# Mutations in a minibinder against a bacterial CPCC protein

The target was a bacterial cysteine-rich CPCC domain-containing protein.

Target sequence: MPYMCPVCGFPDLYEPPRTEGCGGSYEICPCCGFQFGVTDDDLEISYEQWRQQWIEGGMVWWSPSRKPPPGWDPVEQLRNLSKGK

Starting binder sequence: SPFEVLQALQDNFDEVEPETFEDIVFLLIREFKEMHKNGEISEEEFRKIMLEIFYAVQRYKRSN

Predicted structure:
């Protein structure tokens, strides 16, 4: 049901970031601020480029409305990106 | 209308708290997606609006 952000590893997006035939969801990841369908498609910024900027900026939680889950650890969250297999 | 809400949001950045700003942005994204799905706006119009929202968010975050 929840979906993982392919940029920062946040595990609880409401929609899949992309759907075959439909493009991006236009959801903004509450953790890293990437907007699927805009940041990638219109601005041509890759997941890896945005991730690097987010890391260099201190891995700051993006959303003022949606709070980080209890015990949120962005370094541990990034490990989610390598657990897909 | 969602067009008028988007314009008002952009015109009043300094008067909107960050949580309220984000809530309105998510509402606008949802409403424009529904309009596009229903054929009320074209794909070209929809993508232009979503890009406009993205830049509005970036400007807001820089000033707040």
């Amino acid at each position: 049901m929840p979906y993982m952000c392919p940029v920062c590893g946040f595990p609880d997006l409401y929609e899949p970031p992309r759907t075959e035939g439909c493009g991006g969801s236009y959801e903004i990841c509450p953790c890293c601020g990437f907007q699927f369908g805009v940041t990638d498609d219109d601005l041509e910024i890759s997941y890896e480029q945005w991730r690097q900027q987010w890391i260099e900026g201190g891995m700051v939680w993006w959303s003022p409305s949606r709070k980080p889950p209890p015990g949120w650890d962005p370094v541990e969250q990034l490990r989610n990106l390598s657990k897909g297999k | 209308s969602p067009f008028e809400v988007l314009q008002a949001l952009q015109d009043n950045f300094d008067e909107v708290e960050p949580e309220t700003f984000e809530d309105i942005v998510f509402l606008l994204i949802r409403e424009f997606k529904e309009m596009h799905k229903n054929g009320e706006i074209s794909e070209e119009e929809f993508r232009k609006i979503m890009l406009e929202i993205f830049y509005a968010v970036q400007r807001y975050k820089r000033s707040n």

All structures and binding effects reported here were computed, and none was measured.

(1) The first mutant carried E19->F. In the starting design, the initial reference, binder E19 lay against target P64 and S65, with a backbone hydrogen bond to S65 and a salt bridge to target K67. Predicted affinity fell sharply. F19 touched only S65, and binder D23 and F26 lost their contacts. An aromatic ring probably suited this polar, basic target loop less well than an acid.

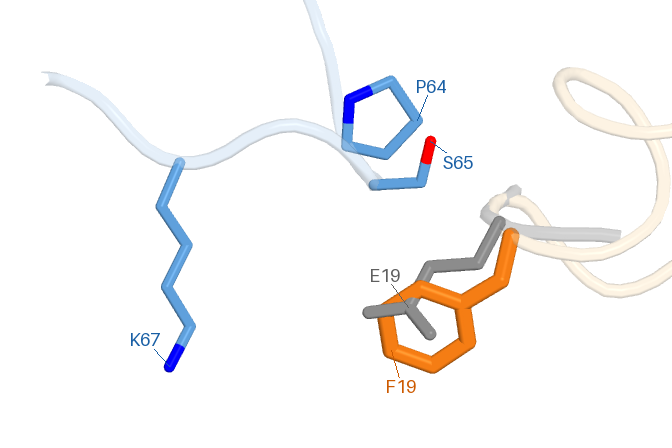
E19->F, with the old side chain in gray, the new one in orange and target P64, S65 and K67 in blue. Only one of the repeated predictions is pictured each time, with dashes for its possible hydrogen bonds; only those that persist from model to model count as bonds in the text.

(2) D23->E/K61->R altered two hydrogen-bonding residues: D23 bonded to target S65, and K61 bonded to the backbone of target W62 while resting against that residue. Adding the pair made predicted binding tighter, and this mutant became the reference. R61 kept both W62 interactions, whereas E23 only grazed S65 and binder E19 lost its backbone hydrogen bond. These contacts did not explain the gain.

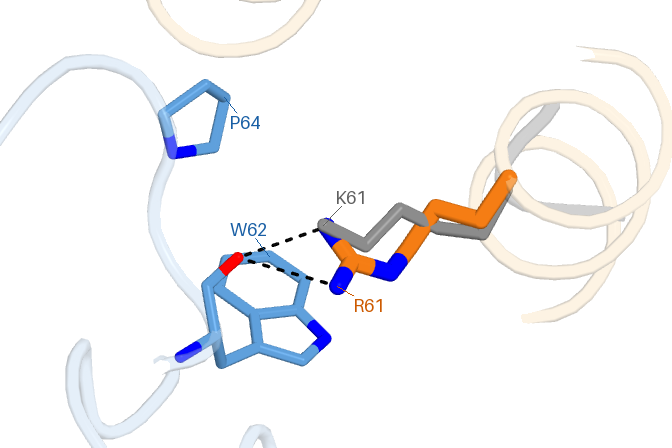
K61->R beside target W62 and P64.

(3) E22->R/F46->A replaced a glutamate that contacted target W62 through S65, hydrogen-bonding to both serines, and a phenylalanine that met target Y26. The prediction was for much weaker binding. R22 lost the hydrogen bonds and sat near target R66, A46 made no stable contact, and binder F26 left target I28. Charge repulsion and lost packing may both have contributed.

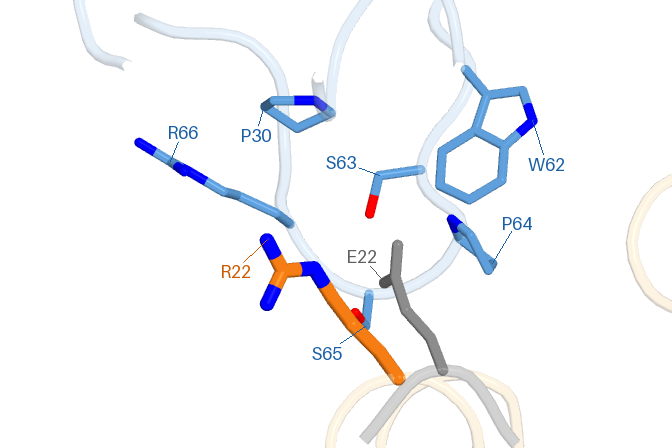
E22->R with target P30 and W62 through R66.

(4) E22->D shortened the same serine-binding glutamate while preserving its charge. In this mutant, the modelled interaction was strongly disfavoured. D22 still hydrogen-bonded to target S63 and S65, but lost the bond to the S65 backbone and the packing against W62, S63 and P64. Binder F26 again left target I28. Reach appeared to matter in this background.

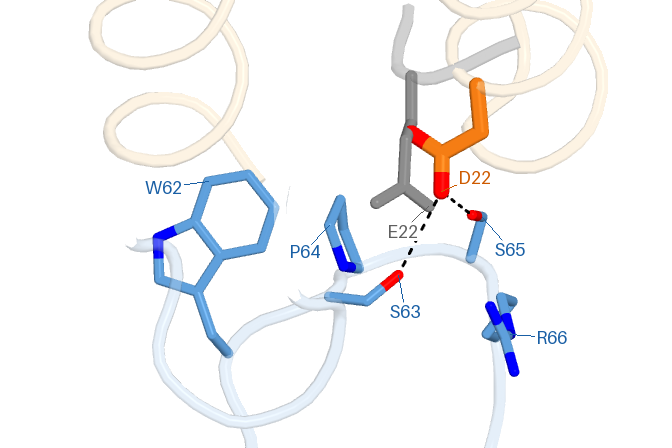
E22->D with target W62 through R66.

(5) F26->S/F54->I/R61->L changed the residues that met target I28, target V38 and L43, and target W62, respectively. When these mutations were introduced, predicted binding was greatly weakened. The complex could not be modelled reliably, so neither new contacts nor individual effects could be assigned.

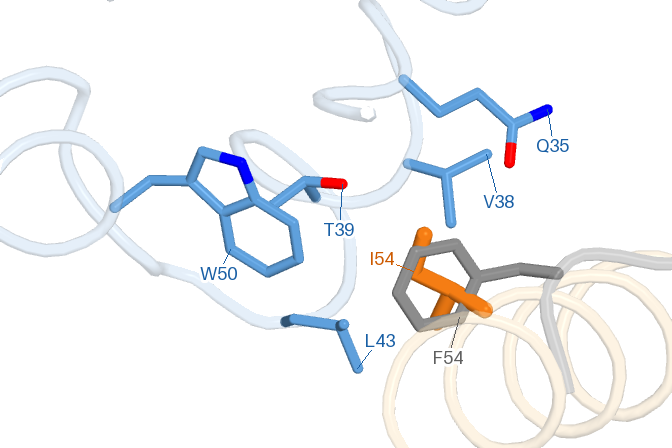
The site of F54->I, with target Q35, V38, T39, L43 and W50.

(6) R61->I removed the arginine that lay against target W62 and hydrogen-bonded to its backbone. The mutation pushed computed binding steeply downward. I61 still touched W62, without the hydrogen bond, and binder F54 gained a contact with target W50. A long, basic side chain probably suited this site better than a short, branched hydrocarbon.

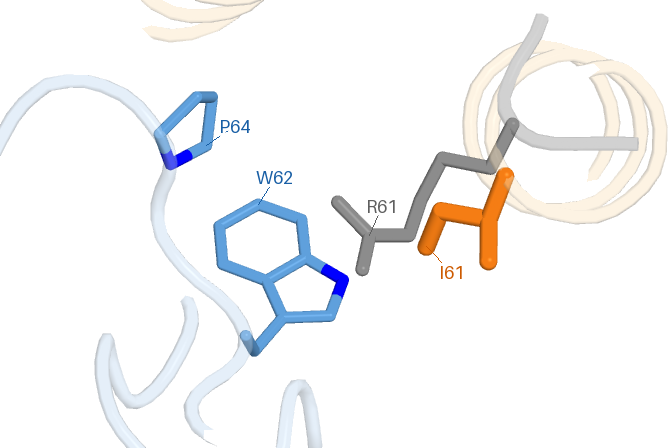
R61->I beside target W62 and P64.

(7) R61->F exchanged the same partner of target W62 for an aromatic residue. Affinity was predicted to decrease. F61 contacted target W62 and P64 but formed no hydrogen bond. Its broader surface may have made up for part of what arginine supplied.

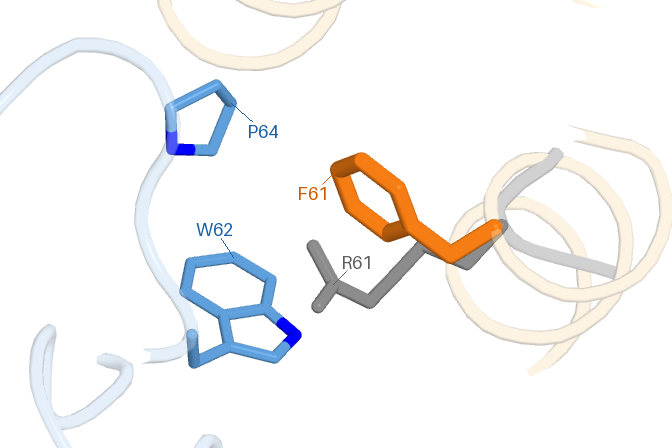
R61->F beside target W62 and P64.

(8) K33->S/R47->H/Y55->F altered both K33, which paired with target E15 and hydrogen-bonded to the target S25 backbone, and R47, which paired with target D42. Y55 had only brushed target L43. Together, the mutations made predicted binding far weaker. No dependable binding geometry emerged. Loss of the salt bridges was a plausible cause, although no mutation was isolated.

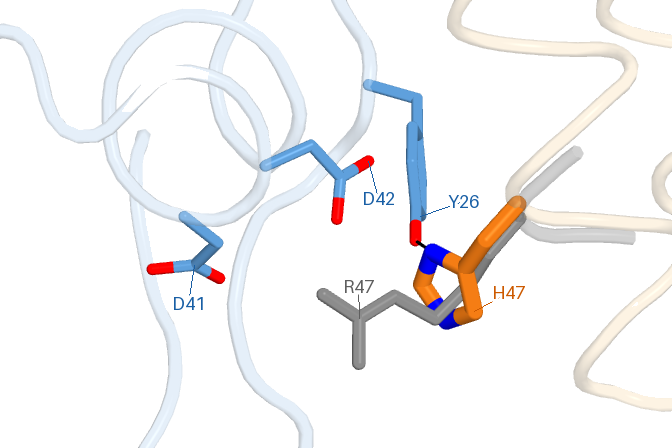
The site of R47->H, with target Y26, D41 and D42.

(9) E19->K/Y55->W reversed the charge of a residue that touched target P64, S65 and K67, and enlarged the ring near target L43. The calculation called for weaker binding. K19 retained only a marginal contact with S65, and W55 still scarcely reached L43. Replacing the acidic partner of K67 with a like charge was the likelier cause.

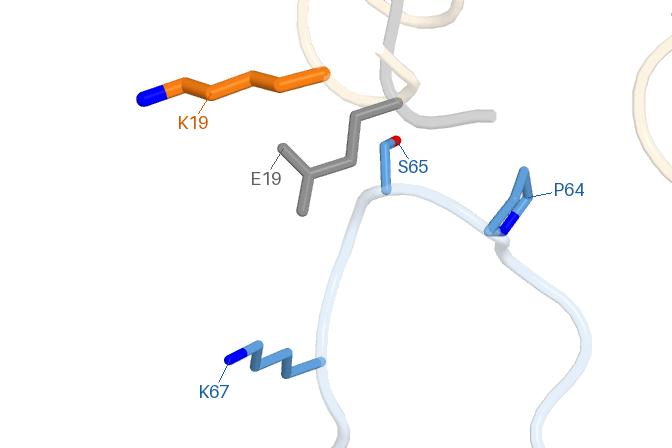
E19->K with target P64, S65 and K67.

(10) F54->N put a small amide in place of a ring that rested on target V38 and L43. The modelled interaction was strongly favoured, and this mutant became the reference. N54 kept the V38 contact and hydrogen-bonded to Q35 on a target strand. Binder Y55 settled against L43, while binder E22 lost its packing with target W62. The amide probably satisfied a polar group within an otherwise hydrophobic patch.

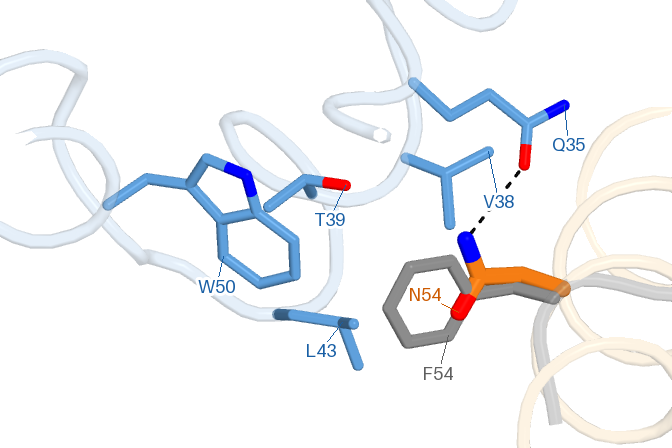
F54->N with target Q35, V38, T39, L43 and W50.

(11) R61->I recurred in the N54 background, where arginine still contacted target W62 and bonded to its backbone. Introduced into this reference, it again greatly weakened predicted binding. I61 kept only the packing, suggesting that the gain at position 54 had not relaxed the preference for a long, basic residue here.

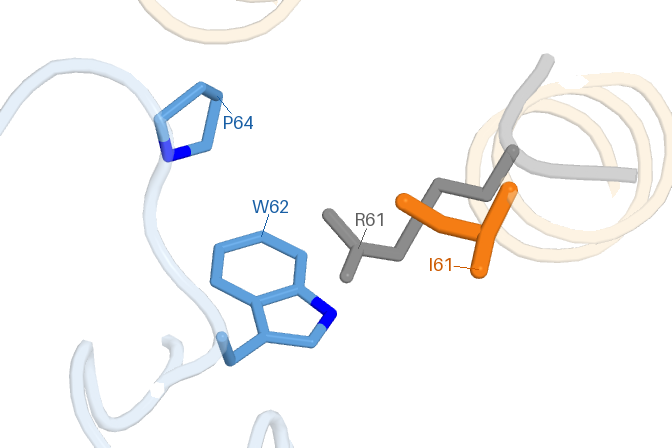
R61->I with target W62 and P64.

(12) E22->D/R30->H/F46->L changed the glutamate bound to target S63 through S65, an arginine with no persistent target contact, and the phenylalanine against target Y26. The combination pushed computed binding upward and became the reference. D22 hydrogen-bonded to both serines, L46 stayed on Y26, and H30 made no stable contact. Binder E23, F26 and K33 gained packing against target S65, Y14 and Y26, respectively. Since E22->D alone had been costly in mutant 4, its effect probably depended on the accompanying mutations or on N54.

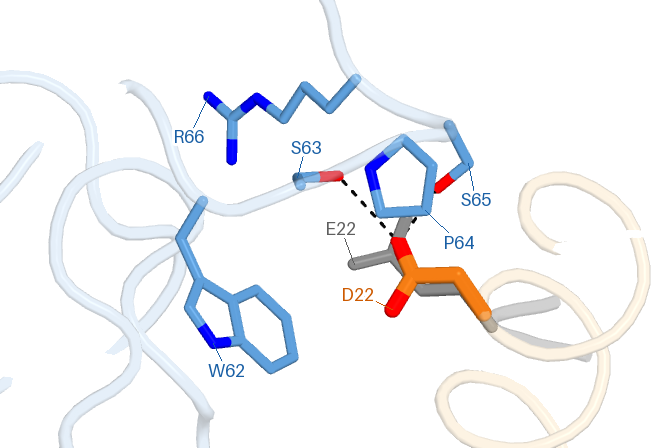
E22->D beside target W62 through R66.

(13) R47->K substituted another basic residue for the arginine paired with target D42. Affinity was predicted to stay about the same, and the reference was retained. K47 only skimmed target Y26 and D42, which suggested that this salt bridge was dispensable, at least while a positive charge remained.

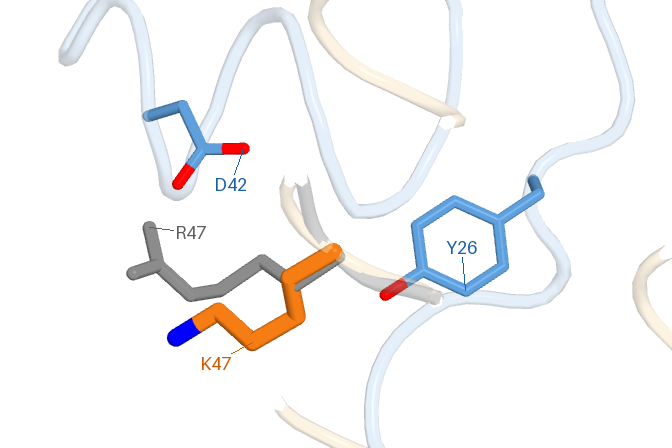
R47->K with target Y26 and D42.

(14) Y55->L/A56->L/V57->I altered three consecutive residues of the binder's third helix: Y55 touched target L43, A56 had no stable partner, and V57 touched target W62. Adding them made little difference to predicted binding, and they were not kept. Neither leucine held a target contact, while I57 remained on W62. The tyrosine's packing appeared to contribute little.

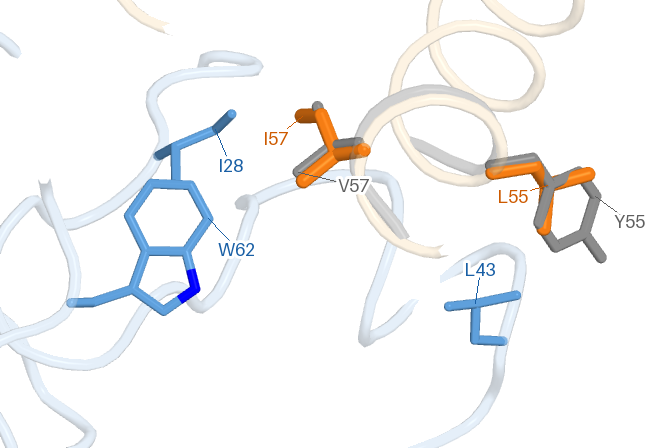
V57->I and Y55->L with target I28, L43 and W62.

(15) E19->H/I29->E/Y55->A replaced residues lying against target P64 and S65, target Y26 and I28, and target L43, respectively. The prediction was a large drop in binding. E29 traded its packing for a hydrogen bond to target Q35, H19 hardly reached S65, and A55 lost contact. Binder E23 and F26 also lost their packing. Placing a charge against hydrophobic strand residues was probably costly, although the other mutations may have contributed.

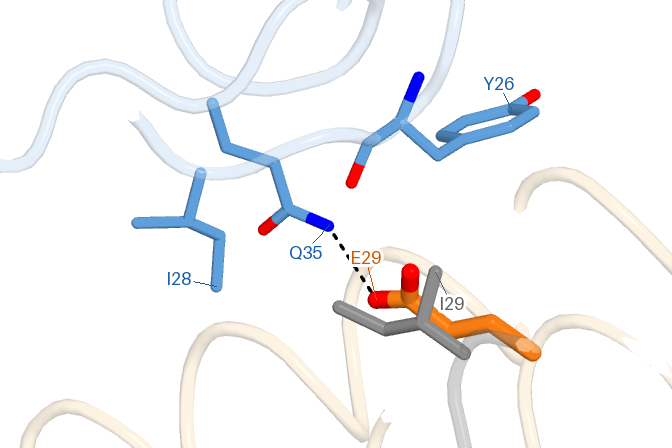
I29->E with target Y26, I28 and Q35.

(16) E23->Q/L46->G neutralized a residue against target S65 and removed a side chain against target Y26. In this mutant, the modelled interaction was disfavoured. Q23 made only a glancing contact with S65, and G46 had no stable partner. Lost packing and glycine's low helix propensity were plausible causes, but could not be separated from the lost charge.

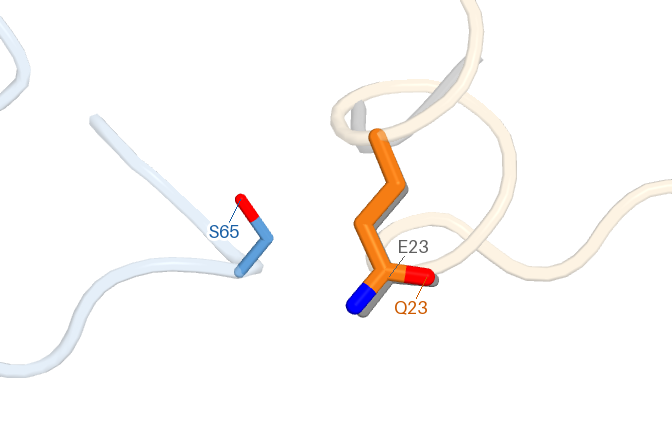
E23->Q beside target S65.

(17) N54->D/R61->A/S63->N changed the hydrogen-bond partners of target Q35 and W62, along with the binder's own S63, which had no lasting target contact. With these mutations in the reference, predicted binding was greatly weakened. D54 touched target V38 but no longer bonded to Q35, neither A61 nor N63 engaged the target, and binder Y55 left target L43. The losses at positions 54 and 61 probably both mattered.

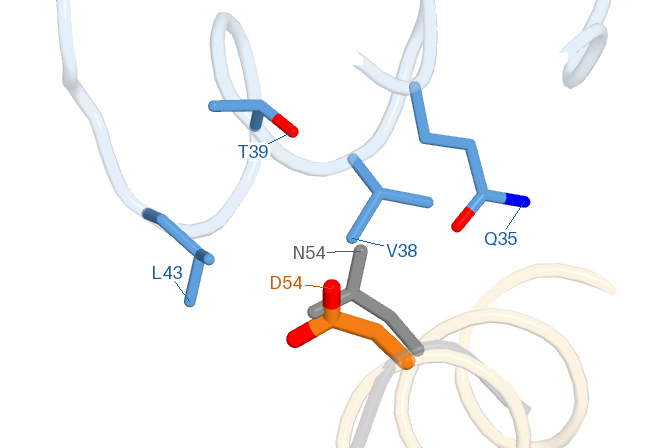
N54->D with target Q35, V38, T39 and L43.

(18) P18->A/N54->L replaced a proline against target P64 and the asparagine that met target Q35 and V38. The pair pushed computed binding far downward. A18 still touched P64, but binder E19 and E23 lost their packing against target P64 and S65, respectively. L54 contacted target V38 and L43 without a hydrogen bond, much as phenylalanine had. This fitted a preference for an amide at position 54, although an effect of the proline could not be excluded.

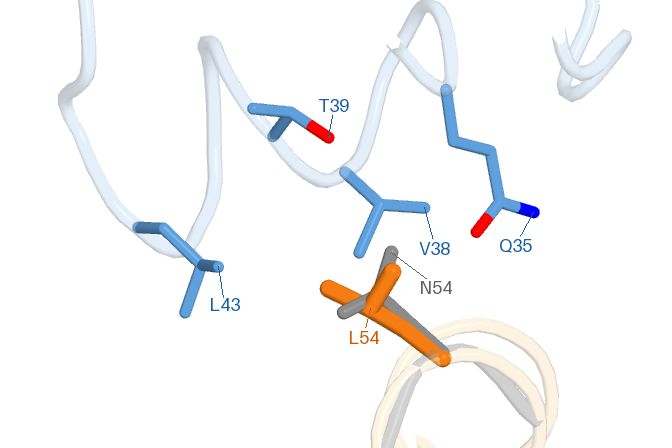
N54->L with target Q35, V38, T39 and L43.

(19) V57->I/R61->K made conservative changes to two residues against target W62, of which R61 also bonded to its backbone. Affinity was expected to remain about level, and the reference stood. Both new residues touched W62, but K61 lacked the hydrogen bond. Length and positive charge at position 61 may therefore have mattered more than that bond itself.

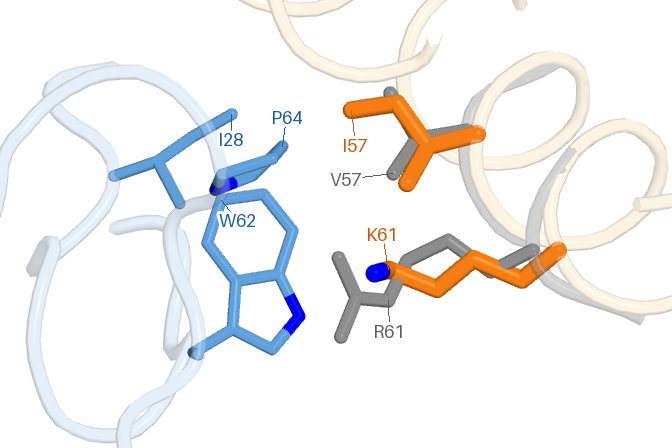
R61->K and V57->I with target I28, W62 and P64.

The best design was mutant 12, which carried E22->D/D23->E/R30->H/F46->L/F54->N/K61->R relative to the start. It was predicted to bind far better than the starting design, and its interface was modelled with confidence.

Final binder sequence: SPFEVLQALQDNFDEVEPETFDEIVFLLIHEFKEMHKNGEISEEELRKIMLEINYAVQRYRRSN

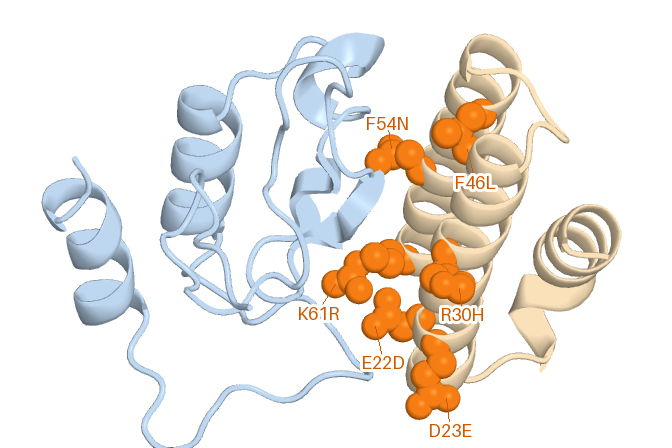
The final complex, with the target in pale blue, the binder in pale orange and the side chains that differ from the start as orange spheres.

Overall, the predictions favoured an interface carried by the binder's second and third helices. The clearest preferences were for asparagine at position 54, hydrogen-bonded to target Q35, and for a long, basic residue at 61 against target W62. Acidic residues at 19 and 22 suited the target loop from S63 to K67, with the acceptable length at 22 depending on context. Hydrophobic residues at 29, 46 and 50 covered target Y26 and I28, and valine or isoleucine at 57 met target W62. Basic residues at 33 and 47 faced target E15 and D42. Support for these hydrophobic and charge-paired sites came mainly from contacts and combined mutations, and was less direct.

The predictions disfavoured hydrophobic residues at 61 and phenylalanine at 19. Combined mutants also argued against a positive charge at 19 or 22, an acid at 29, alanine or glycine at 46, and aspartate or an aliphatic residue at 54.